Side-chain replacements in a nanobody designed against Wag31

The target is the cell wall synthesis protein Wag31 from Arthrobacter.

Target sequence, possibly a single domain of the protein: MRSSDISEVKFQPTRFREGYNVLEVDAFLDVAENALREWEAGRAGQLLSDDVIKQSFSATRFRDGYDQDQVDDFLNKVMFALRGYEKNTTKY

Starting nanobody, numbered sequentially along the chain: QVQLQESGGGLVQAGGSLRLSCAASGHTSSIYNMGWFRQAPGKEREFVGAINWSAGVTSYADSVKDRFTISRDNAKNTVYLEMNNLKPEDTAVYYCAASRRLLLIYSGSDDNLYWGQGTQVTVSS

A model of the two together, with the target as the first chain:
């Protein structure tokens, strides 16, 4: 998973079932993209893998939301990518 | 349906250690995370820490960081909370939680969470 995957990701909207708040997810994805870009450039990113699971998004219903399964699956890939960089950094 | 069974609570002197266990049974394949929350008398339930099942990534509340350690036993579907250097302010009912979401418990829907019955931890001065 690369920072460009974050800029290209699309999630199905939700309306009649619980979803994640669109603005909150988009804001977090911006943070994650920047962190991955820093790691890719050989610098320590500001976001760590445990920051992903500590993140919180407001639930939505009958309003614009993102599909929770798709967001979770994508963020799981982000978490694994961050962990990979962290392990390589801390091994030394 | 997931069932959670906590054990290991009790009375301990300040500076002591205690280890909590939480065994999961049922449809455990739907769980992303397991973790611990606590509720002291007169306070809201607060996050203590969690572990992601697949990656083993842990996260802790600042108040317990460096004193508490979460680990898992994949063969037993069990998570542990090792509590060291306990303080009177750690006195609470400790709840095990399991989540069907990648993210920890934050808002909206308790439908994504399974809770244990709670175990009392009392830290005397």
């Amino acid at each position: 998973m690369r920072s460009s995957d974050i800029s290209e990701v699309k999630f199905q909207p939700t309306r009649f079932r619980e979803g994640y708040n669109v603005l909150e997810v988009d804001a977090f994805l911006d943070v994650a993209e920047n962190a991955l870009r820093e790691w890719e450039a050989g610098r320590a990113g500001q976001l760590l893998s445990d920051d992903v699971i500590k993140q919180s998004f407001s639930a939505t219903r009958f309003r614009d939301g993102y599909d929770q399964d798709q967001v979770d699956d994508f963020l799981n890939k982000v978490m694994f990518a961050l962990r990979g960089y962290e392990k390589n950094t801390t091994k030394y | 349906q997931v069932q959670l069974q906590e054990s290991g609570g009790g009375l301990v002197q300040a500076g002591g250690s205690l280890r909590l266990s939480c065994a999961a049974s049922g449809h455990t394949s739907s769980i992303y995370n397991m973790g611990w929350f606590r509720q002291a008398p007169g306070k809201e339930r607060e996050f203590v820490g969690a572990i992601n099942w697949s990656a083993g990534v842990t996260s802790y509340a600042d108040s317990v960081k460096d004193r508490f350690t979460i680990s898992r036993d994949n063969a037993k579907n069990t998570v542990y909370l090792e509590m060291n250097n306990l303080k009177p302010e750690d006195t609470a009912v400790y709840y095990c939680a399991a989540s069907r979401r990648l993210l920890l418990i934050y808002s909206g829907s308790d439908d994504n969470l399974y809770w244990g019955q709670g175990t009392q931890v009392t830290v005397s001065s």

Every structure and every effect on binding described here is a computer prediction, not a measurement.

1. The first mutant changes Leu102 to Ile in the nanobody's CDR3 loop and ranks about level with the starting design, which is retained. Both isomers lie against the target's helical residues Asp72, Leu75 and Asn76. Isoleucine trades target Ile53 for Met79 and gives up a backbone hydrogen bond to Asp72, while binder Leu104 also lets go of Ile53. New hydrogen bonds from binder Asn52 and Ser54 to target Asn76 may offset these losses.

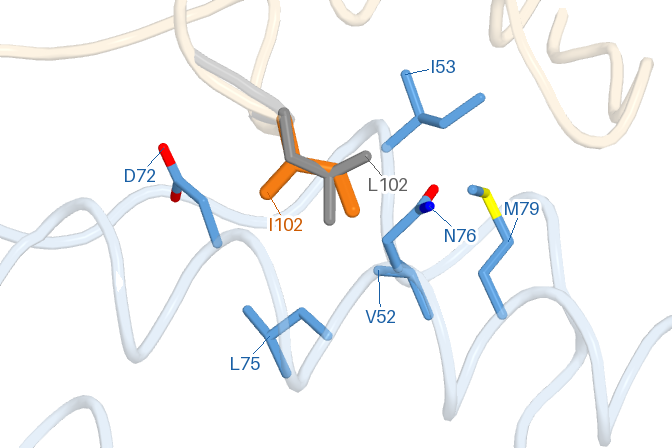
Leu102 to Ile, with the old side chain in gray, the new one in orange and target residues, including Ile53, Asp72, Leu75 and Met79, in blue. The close-ups each come from a single predicted structure, whose polar contacts are dashed; the description keeps to bonds found in a majority of the models.

2. Three CDR3 replacements come together: Leu102 to Phe, Leu103 to Ser and Ile105 to Thr. The mutant ranks better and becomes the best design so far. Phe102 keeps the leucine's contacts and extends to target Val52 and Met79, nonpolar partners well suited to an aromatic ring. Where Leu103 rested on target Gln55 and Phe57, serine touches Ser56 and hydrogen-bonds to the Gln55 backbone. Thr105 bonds to the backbone of target Lys54, whereas isoleucine had no stable partner. The gain cannot be assigned to any one replacement.

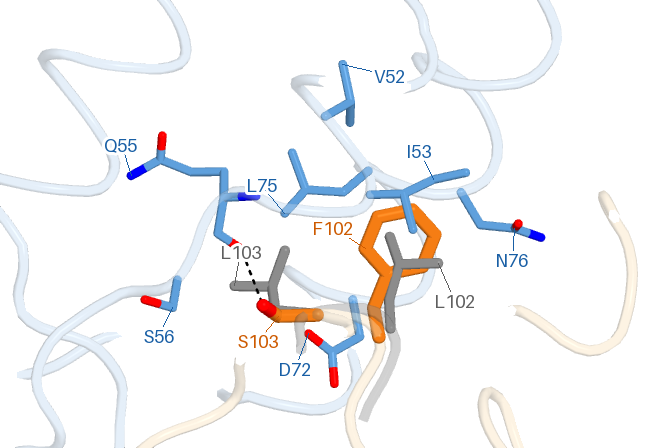
Leu102 to Phe and Leu103 to Ser, among target residues including Val52, Ile53, Gln55, Ser56 and Asp72.

3. Changing Tyr106 to Leu in CDR3 is predicted to be tolerated, without benefit, and tyrosine stays. Leucine has no hydroxyl group, and the tyrosine's hydrogen bond to target Glu18 disappears. Binder Ser109 gains a bond to the same glutamate, which may compensate.

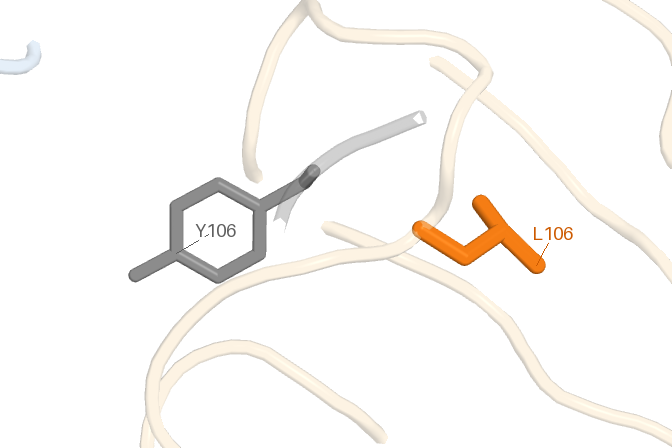
Tyr106 to Leu, with the old binder laid onto the new pose and no target residue near enough to draw.

4. With Ser103 to Arg in CDR3, the design ranks far worse. Serine fits beside target Ser56 and bonds to the main chain of Gln55, but the mutant cannot be placed reliably on the target. Since leucine also occupies this position in the starting complex, the difficulty may be arginine's greater length or its positive charge.

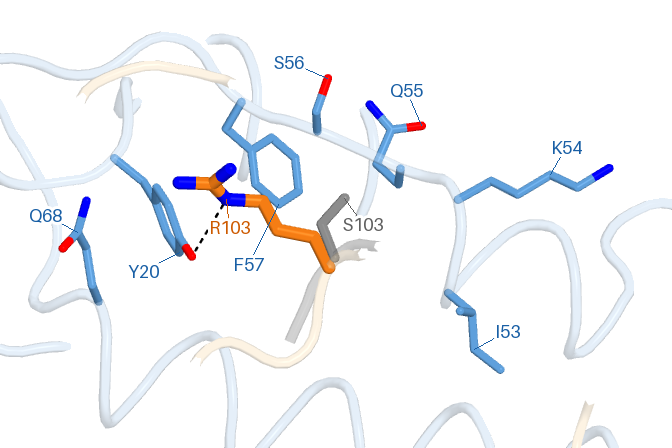
Ser103 to Arg, with target residues including Lys54, Gln55, Ser56 and Phe57.

5. The Phe102 to Met mutant comes out behind in the prediction. Methionine still meets target Asp72, Leu75, Asn76 and Met79, but the contacts with Val52 and Ile53 go, as does the backbone hydrogen bond to Asp72. A broad, rigid ring probably spans these two helical stretches of the target better than a slender, flexible chain does.

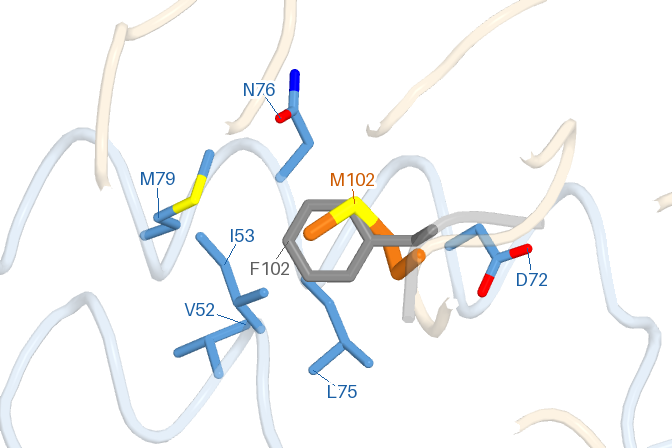
Phe102 to Met, beside target Val52, Ile53, Asp72, Leu75, Asn76 and Met79.

6. Combining Phe102 to Ser, Thr105 to Lys and Asp110 to His in CDR3 is predicted to be severely damaging. No trustworthy arrangement of the complex emerges, so only the old contacts can be read. Losing the ring that covers the target's nonpolar patch is a plausible cause. However, Thr105 also had a bond to the backbone of target Lys54, and even Asp110, with no lasting target contact, could influence the loop.

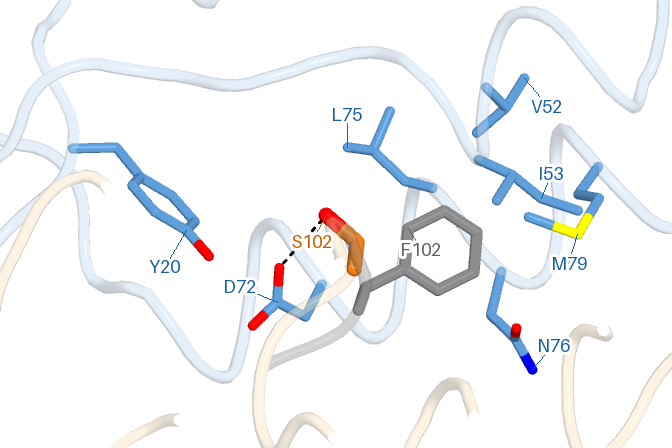
Phe102 to Ser, with target residues including Val52, Ile53, Leu75 and Met79.

7. This mutant carries Tyr32 to Ile in CDR1, Ser59 to Trp in CDR2 and Gly108 to Ala in CDR3, and it falls far behind in the prediction. Tyr32 lay against target Asp72 and Asn76, while Ser59 and Gly108 only grazed target Lys54 and Ala59, respectively. The mutant's placement is too uncertain to show new contacts. Either the missing tyrosine ring or the added bulk at the two small residues could be responsible.

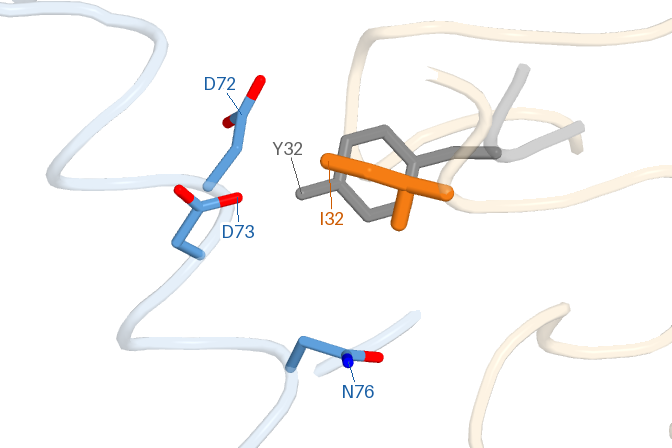
Tyr32 to Ile, next to target Asp72, Asp73 and Asn76.

8. Leu104 to Pro in CDR3 leaves the ranking essentially unchanged and is not carried forward. Leucine both touches target Ile53 and shares a main-chain hydrogen bond with it. Proline, which has no amide hydrogen, keeps only the packing, and binder Ser59 now reaches Ile53 as well. The hydrogen bond appears dispensable in this setting.

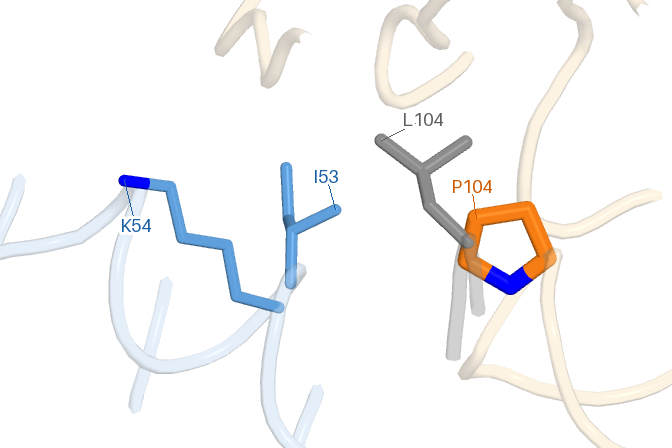
Leu104 to Pro, alongside target Ile53 and Lys54.

9. In CDR2, Ser54 to Phe ranks about the same as the best design so far, so serine remains. Either residue contacts target Phe80, and the mutant adds packing between binder Thr105 and target Lys54. Bringing two aromatic residues together might seem attractive, but here the larger side chain finds no additional partner and offers no predicted advantage.

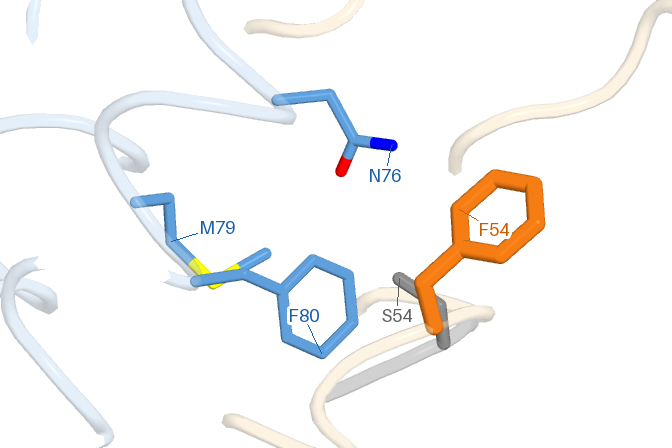
Ser54 to Phe, with target Asn76, Met79 and Phe80.

10. Ala55 to Gly, also in CDR2, ranks far worse. Alanine sits against target Met79, whereas glycine merely brushes Phe80. The effect spreads to its neighbours, as binder Ser54 leaves target Phe80 and binder Val57 leaves target Asp50. The single methyl group may therefore both supply a nonpolar contact and restrain a loop that glycine makes more flexible.

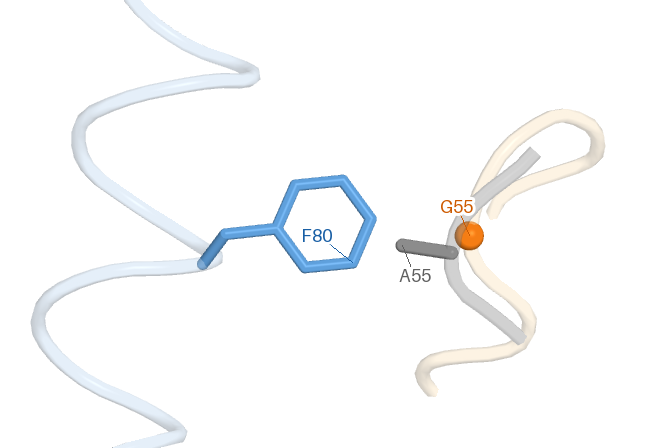
Ala55 to Gly near target Phe80, with the old binder laid onto the new pose.

11. The CDR3 replacement Arg101 to Ser is predicted to be highly damaging. Arginine lies along target Gln68 and forms salt bridges with Asp69 and Asp72, while serine makes only glancing contact with Tyr20 and Asp72. This acidic stretch of helix seems to need the reach and positive charge that a short, neutral side chain lacks.

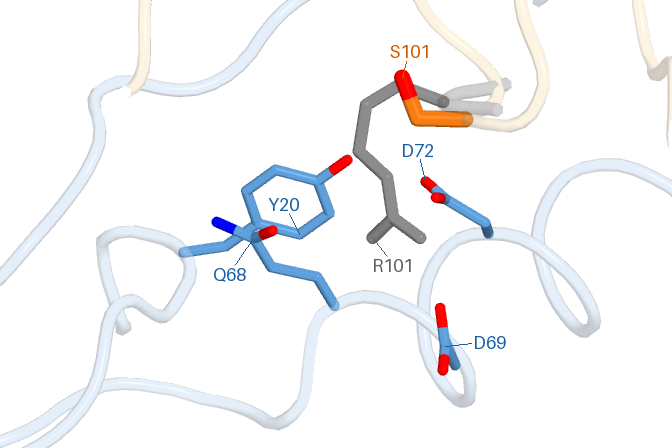
Arg101 to Ser, with target Tyr20, Gln68, Asp69 and Asp72.

12. Val57 to Tyr in CDR2 accompanies Arg101 to His and Phe102 to Val in CDR3, and the mutant comes out far behind. It yields no dependable model of the complex. Previously Val57 touched target Asp50 and Ile53, Arg101 paired with the target's Asp69 and Asp72, and Phe102 covered the nonpolar patch. Histidine is shorter than arginine and mostly neutral, and valine is much smaller than phenylalanine, but the three effects cannot be separated.

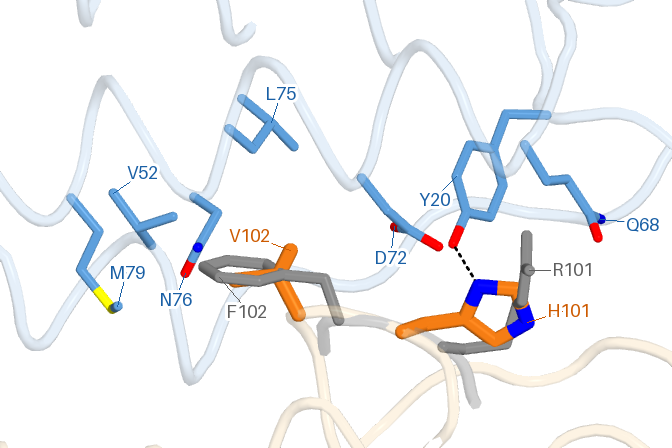
Phe102 to Val and Arg101 to His, among target residues including Val52, Gln68, Asp72 and Leu75.

13. Changing Tyr32 to Asn in CDR1 makes the design rank worse. Asparagine forms a hydrogen bond to target Asn76, but the tyrosine's packing against Asp72 and Asn76 is gone. Although this part of the helix is polar, covering it with a flat ring is apparently worth more than the new bond.

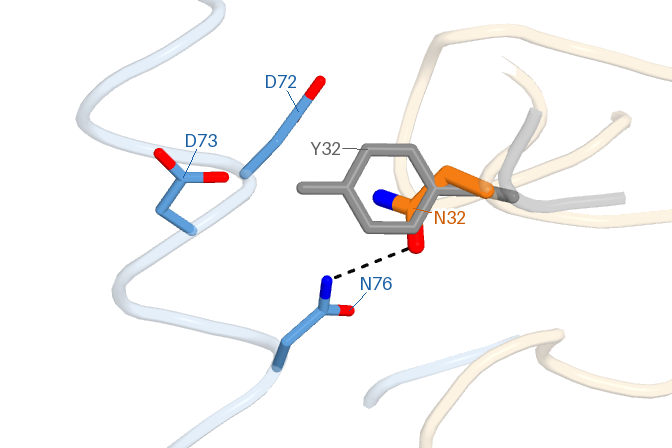
Tyr32 to Asn, beside target Asp72, Asp73 and Asn76.

14. At the same position, Tyr32 to Trp is predicted to be tolerated, with no clear gain, and tyrosine is kept. The indole preserves the contacts with target Asp72 and Asn76 and also rests on Asp73. Read alongside the asparagine mutant, this suggests that an aromatic face is useful here and that tyrosine already provides enough of one.

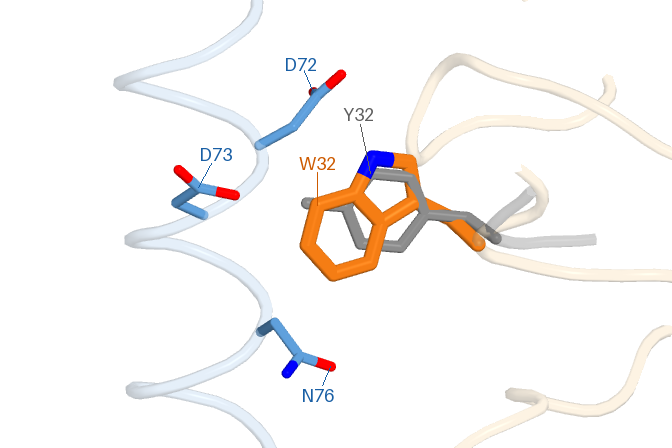
Tyr32 to Trp, with target Asp72, Asp73 and Asn76.

15. Arg101 to Asp in CDR3 ranks far below the best design so far. The prediction cannot settle on a position for the mutant. A carboxylate replaces the positive group that paired with target Asp69 and Asp72, so attraction probably turns into repulsion. The serine replacement at this position points to the same need for a positive charge.

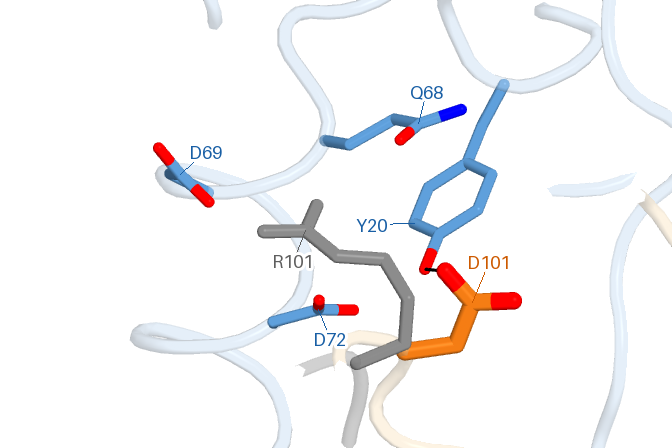
Arg101 to Asp, near target Tyr20, Gln68, Asp69 and Asp72.

16. Trp53 to Leu in the binder's CDR2 comes out ahead in the prediction, and this mutant becomes the best design so far. Neither side chain is in sustained contact with the target, so the contacts do not explain the improvement. An indirect effect on the shape of the loop is possible.

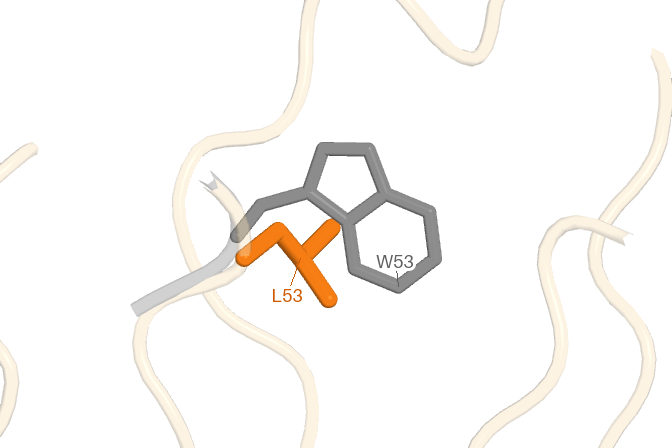
Trp53 to Leu, with no target residue close enough to be shown.

17. Ser107 to Phe in CDR3 is predicted to be advantageous and is carried forward. Neither residue has a consistent partner on the target, but contacts shift elsewhere. Binder Ala55 gains packing against target Ile53 and a backbone hydrogen bond to Arg83, and binder Arg101 adds a hydrogen bond to target Gln68. Meanwhile binder Ser103 leaves target Ser56, and binder Tyr106 and Ser109 lose their bonds to target Glu18. The benefit may come from this altered seating of the loops.

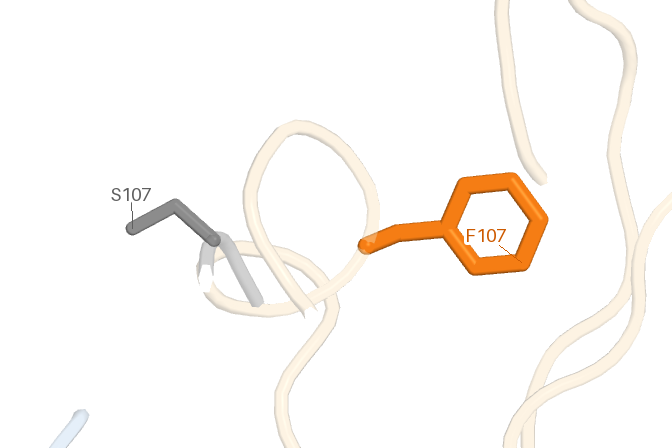
Ser107 to Phe, with the old binder laid onto the new pose and no target residue within drawing range.

18. Three adjacent CDR3 replacements, Arg100 to Tyr, Arg101 to Gln and Phe102 to Trp, together rank far worse. The mutant has no convincing placement on the target. Both arginines formed salt bridges with target Asp69, and Arg101 with Asp72 as well, which their neutral successors cannot do. Tryptophan may also be too large for the site that phenylalanine occupies, though its effect is not isolated.

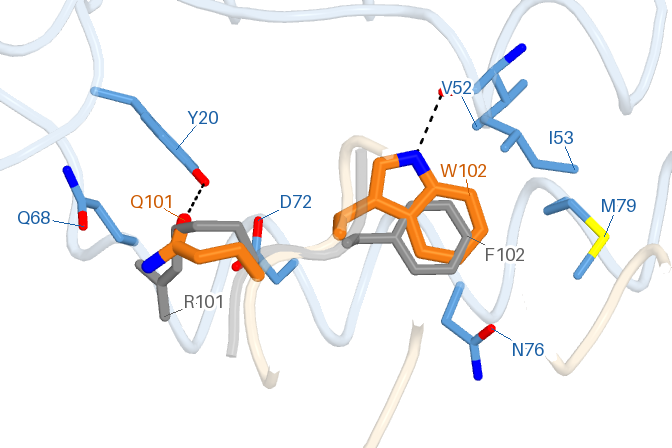
Phe102 to Trp and Arg101 to Gln, among target residues including Val52, Ile53, Gln68, Asp72 and Met79.

The best design overall is mutant 17, which carries Trp53 to Leu, Leu102 to Phe, Leu103 to Ser, Ile105 to Thr and Ser107 to Phe. It ranks far better than the starting nanobody, and its interface is predicted with moderate confidence.

Final sequence: QVQLQESGGGLVQAGGSLRLSCAASGHTSSIYNMGWFRQAPGKEREFVGAINLSAGVTSYADSVKDRFTISRDNAKNTVYLEMNNLKPEDTAVYYCAASRRFSLTYFGSDDNLYWGQGTQVTVSS

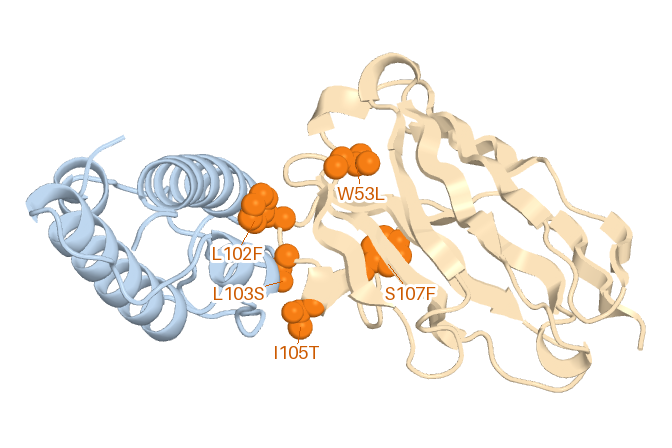
The whole final complex, with the target in pale blue, the binder in pale orange and the side chains that differ from the start as orange spheres.

Against this target, the predictions favor a CDR3 that places positive charge next to an aromatic ring. Binder Arg101 pairs with target Asp69 and Asp72, joined at Asp69 by binder Arg100, while Phe102 spans the target's Val52, Ile53, Leu75 and Met79. Small hydroxyl-bearing residues at binder positions 103 and 105 bond to the target backbone from Ile53 to Gln55, although their benefit is seen only together with Phe102. In the other loops, the predictions favor an aromatic residue at position 32 and alanine over glycine at 55. Leu53 and Phe107 of the binder help without lasting contacts of their own.

The replacements predicted to be damaging, and so best avoided, are a short neutral or acidic residue at 101, methionine in place of the ring at 102, arginine at 103, glycine at 55 and asparagine at 32. Binder positions 54, 104 and 106 appear more forgiving, each tolerating the one replacement tried there.